Editing a minibinder against an Rrf2 family regulator

The surface covered by this binder, on an Rrf2 family transcriptional regulator from a Bacteroidota bacterium, was a largely hydrophobic stretch of helices and loops, with a few polar and charged side chains among them. The binder was a helical protein of 67 residues. All structures and binding outcomes described here came from computation, not measurement.

Target sequence: MNFSKTTSYALSTLHFLAEHPTARYSAKKLHEKLDIPWPYLRQLLTDLSKQGFINSAQGRHGGFQLCKPADTIKLGEIVDAVEGLGIFDACIMGFRNCPFDHQCAMHETWDESRKRVLNILHKTPLSRLRVKNLPH

Starting binder: GKDMEKELKEIMKNIINAMPPKQRKKIIAFLKKRAKQLGAFQLFEEFSEAINALFSNPEAFEALKNQ

This is the structural model for those sequences.
């Protein structure tokens, strides 16, 4: 199980917009506020728009905003849209050949842990996500 | 909220306790440094990255520690 940087950036972006549900933010403002590298942010905003999490408007009061209330968006929907939930089907390390092949306790612990993490993702709304000290 | 934070901490603890002792010590030190600065889900994301680095390439883990 290994979350991509794209997933982390998606969660940070959507969390920020969820904290300001009536405001719109330009890509430039989001870049400045969230310290997300510009190449990632541009593609990320396009992808999140295509997936139905945000929309954009042009003009003086334009920018990006959540399409729906943060309470209605589960964290698992975001992870699935950005990279898919198949990351939980692999070894805990994300390797095709797990280095713990001979450690029954580690294998059993991972099987239990992935189910618990998936449950958290499916039950936790975006509105309950807490993000401290956003990245530079 | 708090239920997610408690569950993620328990999951991390269980995974850590299943590790070999040398790797366990390194992961605990890594988490202590970051736990005060990050929310529970952010910490879990960095935990996952740290495990991958630690078991794939020790130099990658050392670089990750220093950011």
């Amino acid at each position: 199980m290994n979350f991509s940087k794209t997933t982390s950036y998606a969660l940070s972006t959507l969390h920020f917009l969820a904290e300001h549900p009536t405001a719109r933010y330009s890509a430039k403002k989001l870049h400045e506020k969230l310290d997300i590298p510009w190449p990632y942010l541009r593609q990320l905003l396009t992808d999140l728009s295509k997936q139905g999490f945000i929309n954009s408007a042009q003009g003086r009061h334009g920018g990006f905003q959540l399409c729906k209330p943060a309470d209605t968006i589960k964290l698992g929907e975001i992870v699935d849209a950005v990279e898919g939930l198949g990351i939980f089907d692999a070894c805990i390390m994300g390797f095709r050949n797990c280095p713990f092949d001979h450690q029954c306790a580690m294998h059993e612990t991972w099987d239990e842990s992935r189910k618990r993490v998936l449950n958290i993702l499916h039950k936790t709304p975006l509105s309950r996500l807490r993000v401290k000290n956003l990245p530079h | 909220g708090k239920d997610m934070e408690k569950e993620l901490k328990e999951i991390m603890k269980n995974i850590i306790n299943a590790m070999p002792p040398k790797q366990r010590k390194k992961i605990i030190a890594f988490l202590k440094k970051r736990a005060k600065q990050l929310g529970a889900f952010q910490l879990f994301e960095e935990f996952s990255e740290a495990i991958n680095a630690l078991f794939s390439n020790p130099e990658a883990f050392e670089a990750l520690k220093n950011q």

The binder's first helix lay along the target helix bearing Arg116 and Ile120, while its third helix reached target Phe3 and the loop around Met93. Each mutant was compared with the reference, the best design so far, which at first was the starting binder.

The first mutant, I15Q with S56T, was predicted to diminish binding sharply. Binder Ile15 had rested on target Ser113, and binder Ser56 on target Phe95, but the mutant could not be placed reliably. Burying a polar amide at position 15 may have been costly, though the edits were not separated.

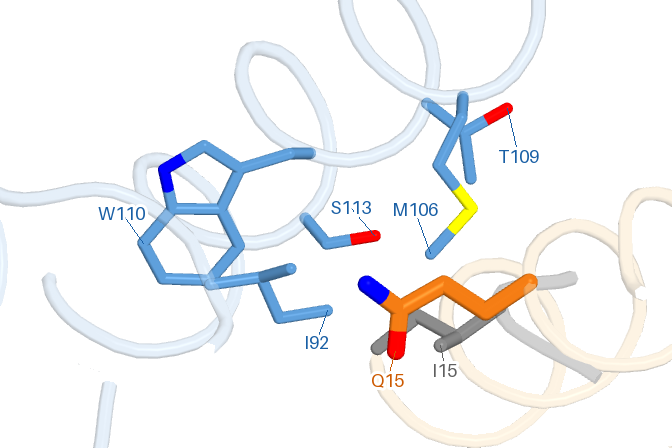
I15Q overlaid on the reference pose, with the old side chain gray, the new one orange, and target residues including Trp110 and Ser113 blue. Each close-up shows one of several predicted models, with close polar atoms joined by dashes; the description keeps to bonds found in a majority of the models.

I27M with N66K also greatly diminished predicted binding. Neither position, in binder helices 2 and 4, had kept a steady hold on the target, so the contacts did not explain the loss.

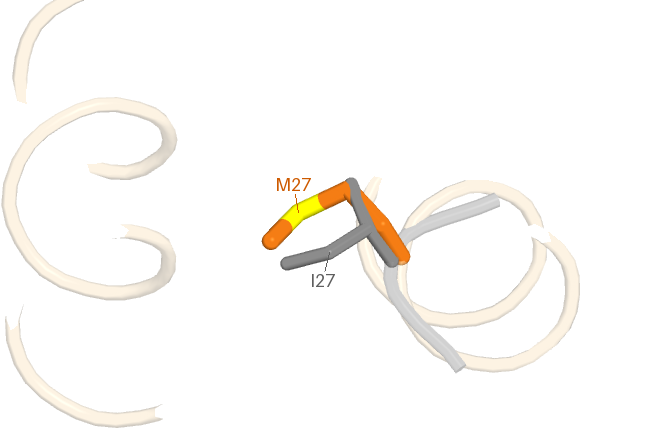
I27M, with no target residue near enough to draw.

For I11F with N14Y, predicted binding was much diminished. Binder Ile11 had fitted against target Ser113, Arg116 and Val117, while binder Asn14 only grazed the surface. No dependable pose emerged, perhaps because two aromatic rings crowded this face of helix 1.

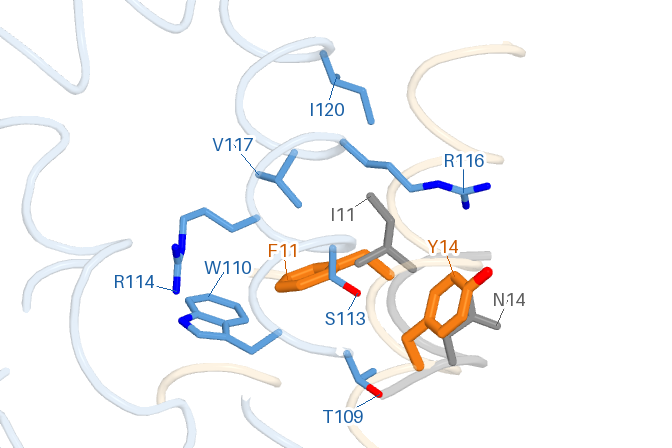
I11F and N14Y near target Thr109, Ser113, Arg116 and Val117.

Combining L38E with F55Y was predicted to diminish binding severely. Binder Leu38, in a loop, had brushed target Lys132, and binder Phe55 had lain against target Met93 and Phe100. Both edits added polarity, but with the new pose uncertain, neither could be blamed.

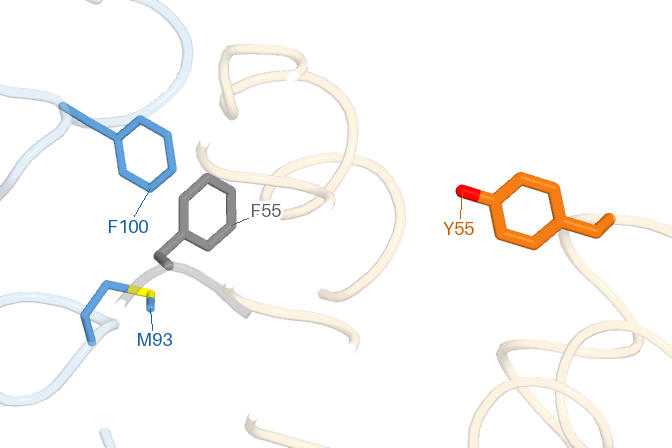
F55Y on the reference pose, beside target Met93 and Phe100.

F41L with I51L strongly diminished modelled binding. In helix 3, binder Phe41 had nestled among target Phe3, Leu11, Leu121 and Leu129, and binder Ile51 had met target Met93. Both replacements were hydrophobic, so the loss of a clear pose suggested a problem of shape.

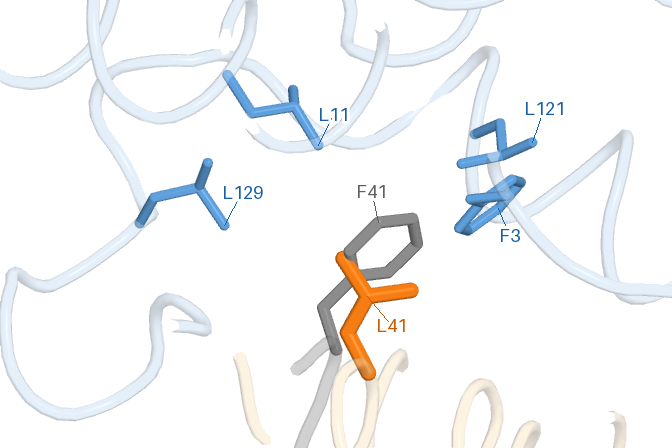
F41L among target Phe3, Leu11, Leu121 and Leu129.

The pair I51F and F55L was expected to diminish binding heavily. Both original side chains had leaned on target Met93. Moving the aromatic ring back one helical turn may have spoiled that fit, and no convincing arrangement replaced it.

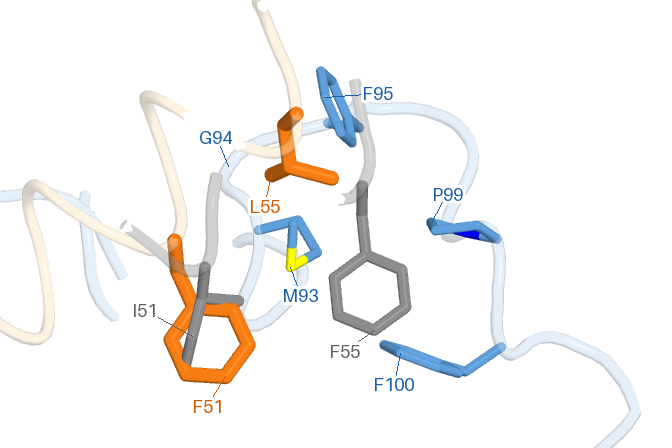
I51F and F55L on the reference pose, near target Met93, Phe95 and Phe100.

With I51W and F55W, predicted binding was again greatly diminished. The binder had no well-defined placement, plausibly because two indoles were too bulky for the space beside target Met93 and Phe100.

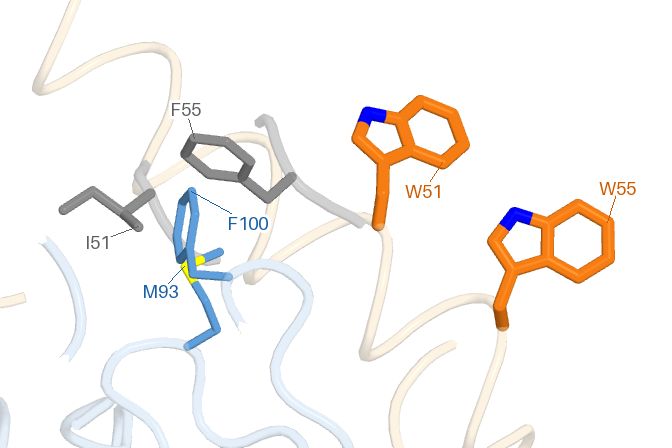
I51W and F55W on the reference pose, beside target Met93 and Phe100.

F41K with E49P was predicted to diminish binding drastically. Binder Phe41 had occupied a hydrophobic pocket, whereas binder Glu49 scarcely reached target Asn2. A buried charge or a proline disrupting helix 3 could each have accounted for the unresolved pose.

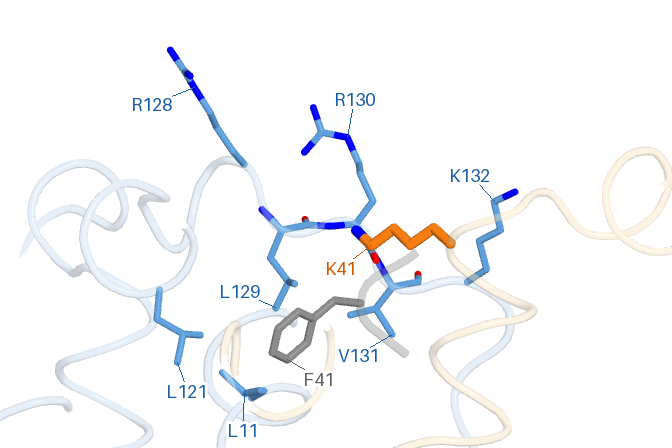
F41K on the reference pose, near target Leu11, Leu121 and Leu129.

E45F with E49N was predicted to boost binding greatly, and this mutant became the reference. Binder Glu45 had touched target Phe3 and hydrogen-bonded to Ser8; the phenylalanine instead covered target Phe3, Thr7 and Leu11. Binder Asn49 settled against target Asn2 and hydrogen-bonded to the Phe3 backbone. The added hydrophobic cover, the new bond or both apparently outweighed the loss of binder Gln42's contacts with target Val131 and Lys132.

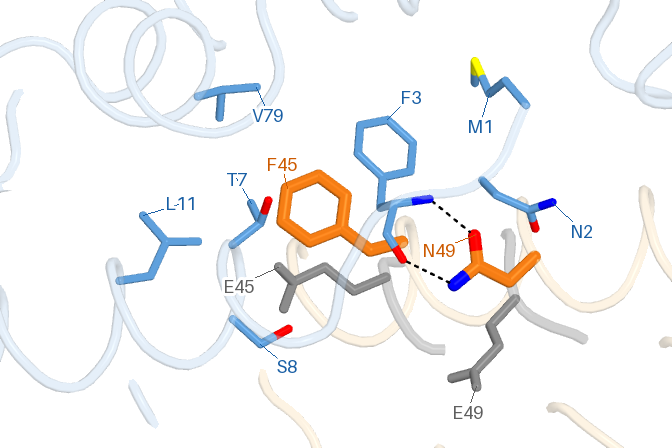
E45F and E49N near target Asn2, Phe3, Thr7 and Leu11.

Introducing F44D and Q67P steeply diminished computed binding. Binder Phe44 had pressed on target Trp110 and Val117, while the binder's terminal Gln67 hardly met the target. A carboxylate on that nonpolar patch seemed the likelier reason that no trustworthy pose remained.

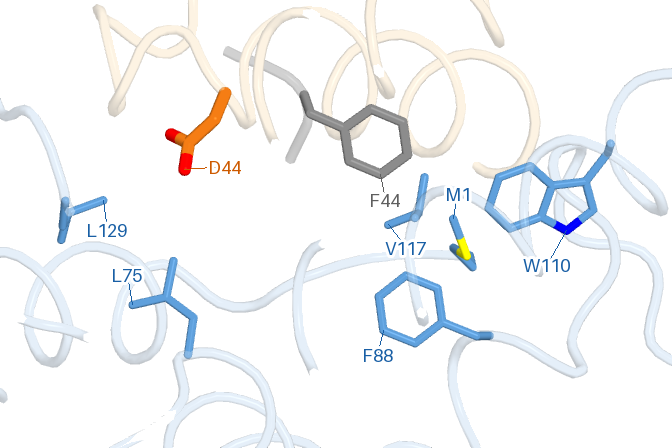
F44D on the reference pose, near target Phe88, Trp110 and Val117.

I11F with F61Y was predicted to diminish binding. Binder residue 11 kept target Val117 but exchanged Arg116 for Trp110 and Ser113, and binder Phe44 lost target Trp110, as if the new ring had displaced it. Binder Tyr61 retained the old contacts with target Phe95, Pro99 and Phe100.

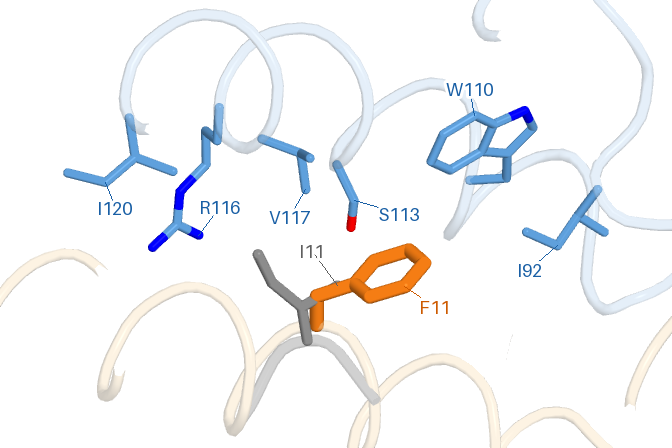
I11F beside target Trp110, Ser113, Arg116 and Val117.

M19N with S48I left predicted binding about the same. Binder residue 19 stayed on target Met106. At position 48, isoleucine gave up serine's hydrogen bond to the target Met1 backbone and lay against target Met1, Phe3, Ile92 and Trp110, possibly an even trade. Neither edit was kept.

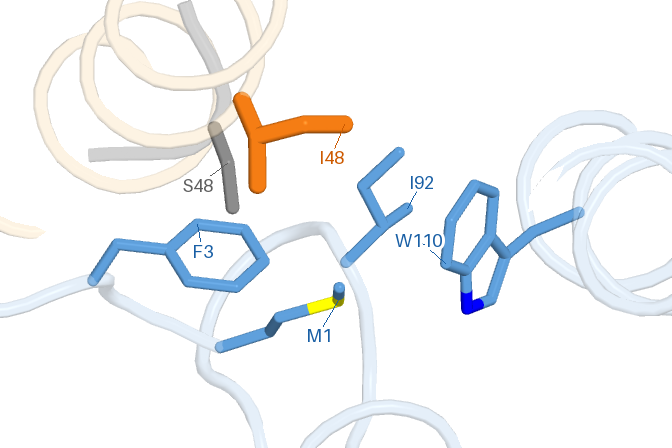
S48I among target Met1, Phe3, Ile92 and Trp110.

Together, A35S and Q42H boosted predicted binding and were carried forward. Binder Gln42 had only skimmed target Ser8, but histidine lay against target Ser8 and Leu11 and hydrogen-bonded to Ser12 and the Ser8 backbone. A flat, polar ring seemed well suited to this mixed surface. Binder Ser35 also gained a backbone hydrogen bond to target Lys132, so either edit could have contributed.

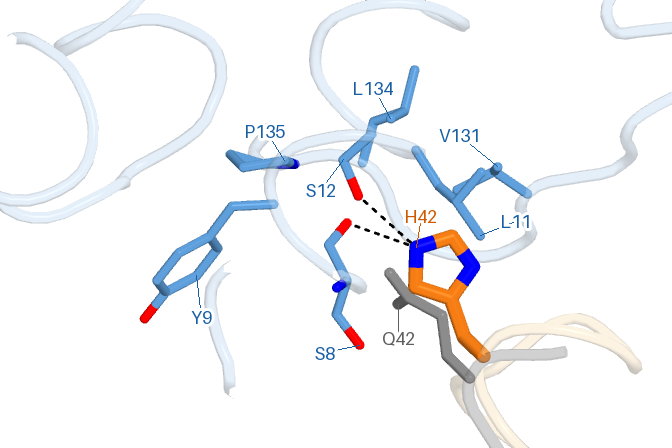
Q42H near target Ser8, Leu11 and Ser12.

L8E with M19S was predicted to diminish binding sharply. Binder Leu8 had covered target Ile120, and binder Met19 had met target Met106; the mutant had no reliable placement. Since position 19 had accepted a polar asparagine, the charge beside target Ile120 was the stronger suspect.

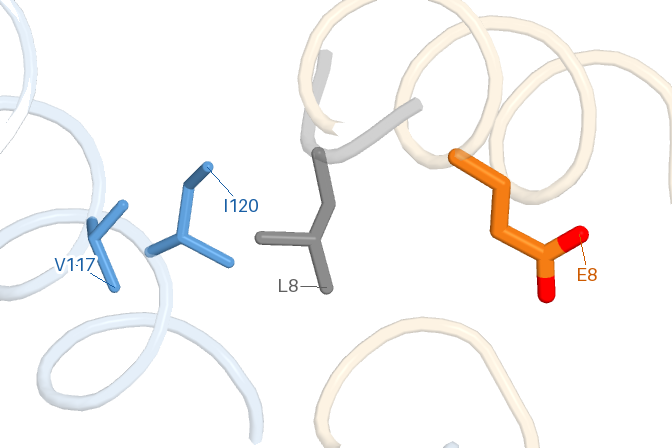
L8E on the reference pose, beside target Val117 and Ile120.

After N14D and Q37E, modelled binding was essentially unchanged, and the reference stood. Binder Asp14 formed a salt bridge with target Arg116, but binder Glu10 lost its own, so one acid seemingly just replaced another. Binder residue 37 traded a backbone hydrogen bond with target Asn133 for contact with Pro135.

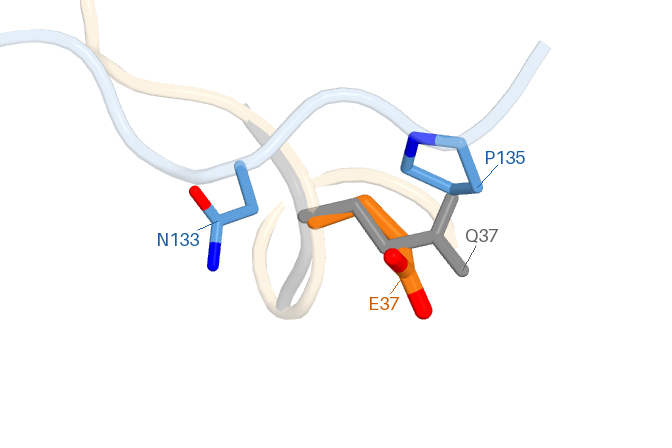
Q37E beside target Asn133 and Pro135.

The mutant carrying I15L and N49L showed diminished predicted binding. Binder Leu15 kept target Trp110 and added Thr109. Binder Leu49, however, lacked asparagine's hydrogen bond to the target Phe3 backbone and made only glancing contact there. That was a plausible cause, although contacts near the target's C-terminus also shifted.

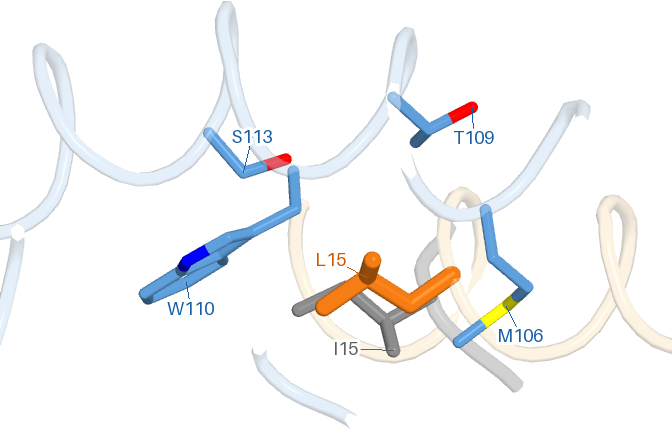
I15L near target Met106, Thr109, Trp110 and Ser113.

F55Y with F61L made little difference to predicted binding and was not adopted. Binder Tyr55 stayed on target Met93, while binder Leu61 kept target Phe95 and Phe100 but lost Pro99. Tyrosine was thus tolerable here, hinting that L38E or the different background lay behind the earlier loss with F55Y.

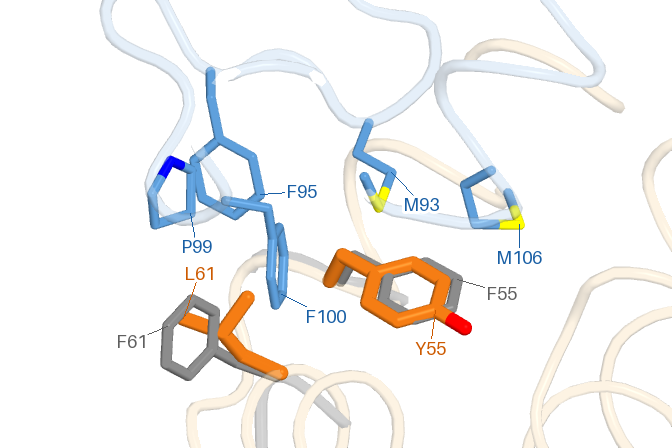
F55Y and F61L near target Met93, Phe95, Pro99 and Phe100.

F41L with F61L was predicted to boost binding and became the reference. Binder Leu41 kept target Leu121 and Leu129, gained Leu11, and released Leu75, Ile120 and Thr124. Binder Met4 now reached target Leu75, Thr124 and Leu129, apparently using room the ring had vacated, and binder Leu61 again lay on target Phe95 and Phe100. The earlier loss with F41L may therefore have reflected its partner I51L, or the different neighbours then at binder positions 42 and 45.

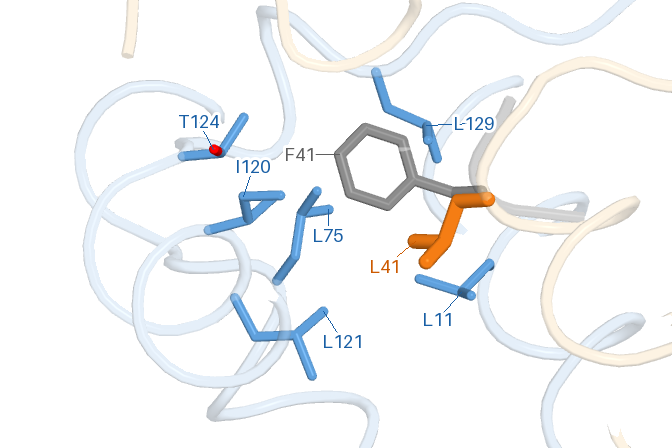
F41L among target Leu11, Leu75, Leu121 and Leu129.

With F45I and N52Q, predicted binding held roughly level, and the edits were not retained. Binder Ile45 kept target Phe3 but lost Thr7 and Leu11. Binder Gln52 reached further than the loosely engaged asparagine, hydrogen-bonding to the backbone of target Met1 and Asn2 and touching Met93 and Gly94. The gain may have offset the loss.

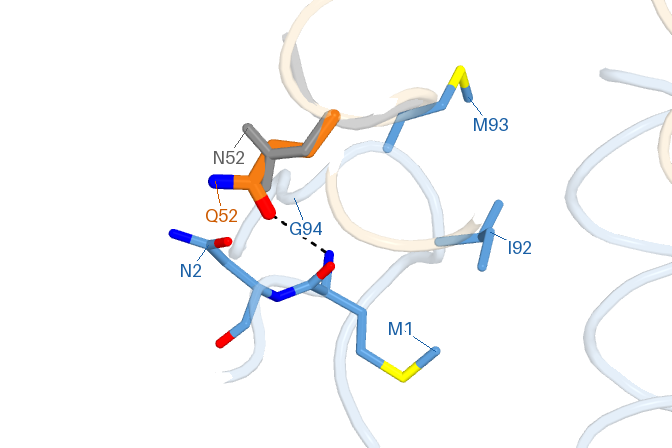
N52Q near target Met1, Asn2, Met93 and Gly94.

The best design overall carried A35S, F41L, Q42H, E45F, E49N and F61L. It had a confidently modelled interface and was predicted to bind far better than the starting binder.

Final binder: GKDMEKELKEIMKNIINAMPPKQRKKIIAFLKKRSKQLGALHLFFEFSNAINALFSNPEALEALKNQ

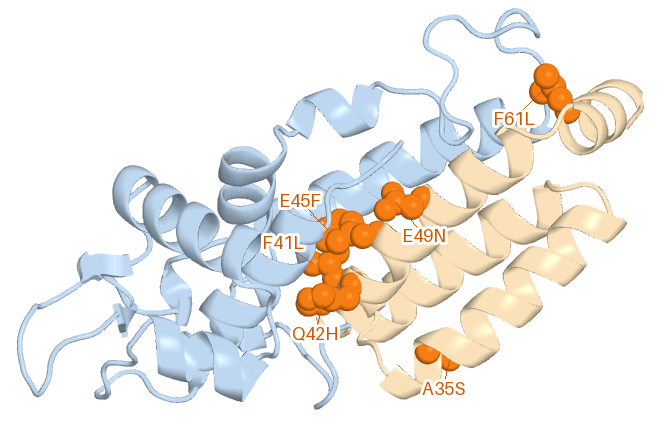
The final complex, with the target pale blue, the binder pale orange and side chains that differ from the start as orange spheres.

Against this target, the predictions favored a hydrophobic face on binder helix 3: Leu41 among the target's leucines, Phe44 on target Trp110 and Val117, Phe45 on target Phe3 and Leu11, and Ile51 with a phenylalanine or tyrosine at 55 on target Met93. In helix 1, binder Met4, Leu8, Ile11 and Ile15 supplied nonpolar packing, while Glu7 and Glu10 paired with target Arg116. Leucine at binder position 61 sufficed for target Phe95 and Phe100. Polar side chains were favored where they found hydrogen-bond partners, as binder His42 and Asn49 did.

The predictions disfavored mutants with charge at binder positions 8, 41 or 44, proline within helix 3, an aromatic ring at 11, or replacements for Ile15 or Ile51. Because every edit came with a partner, these preferences remained inferences, and as F41L showed, the same edit could fare differently in different company.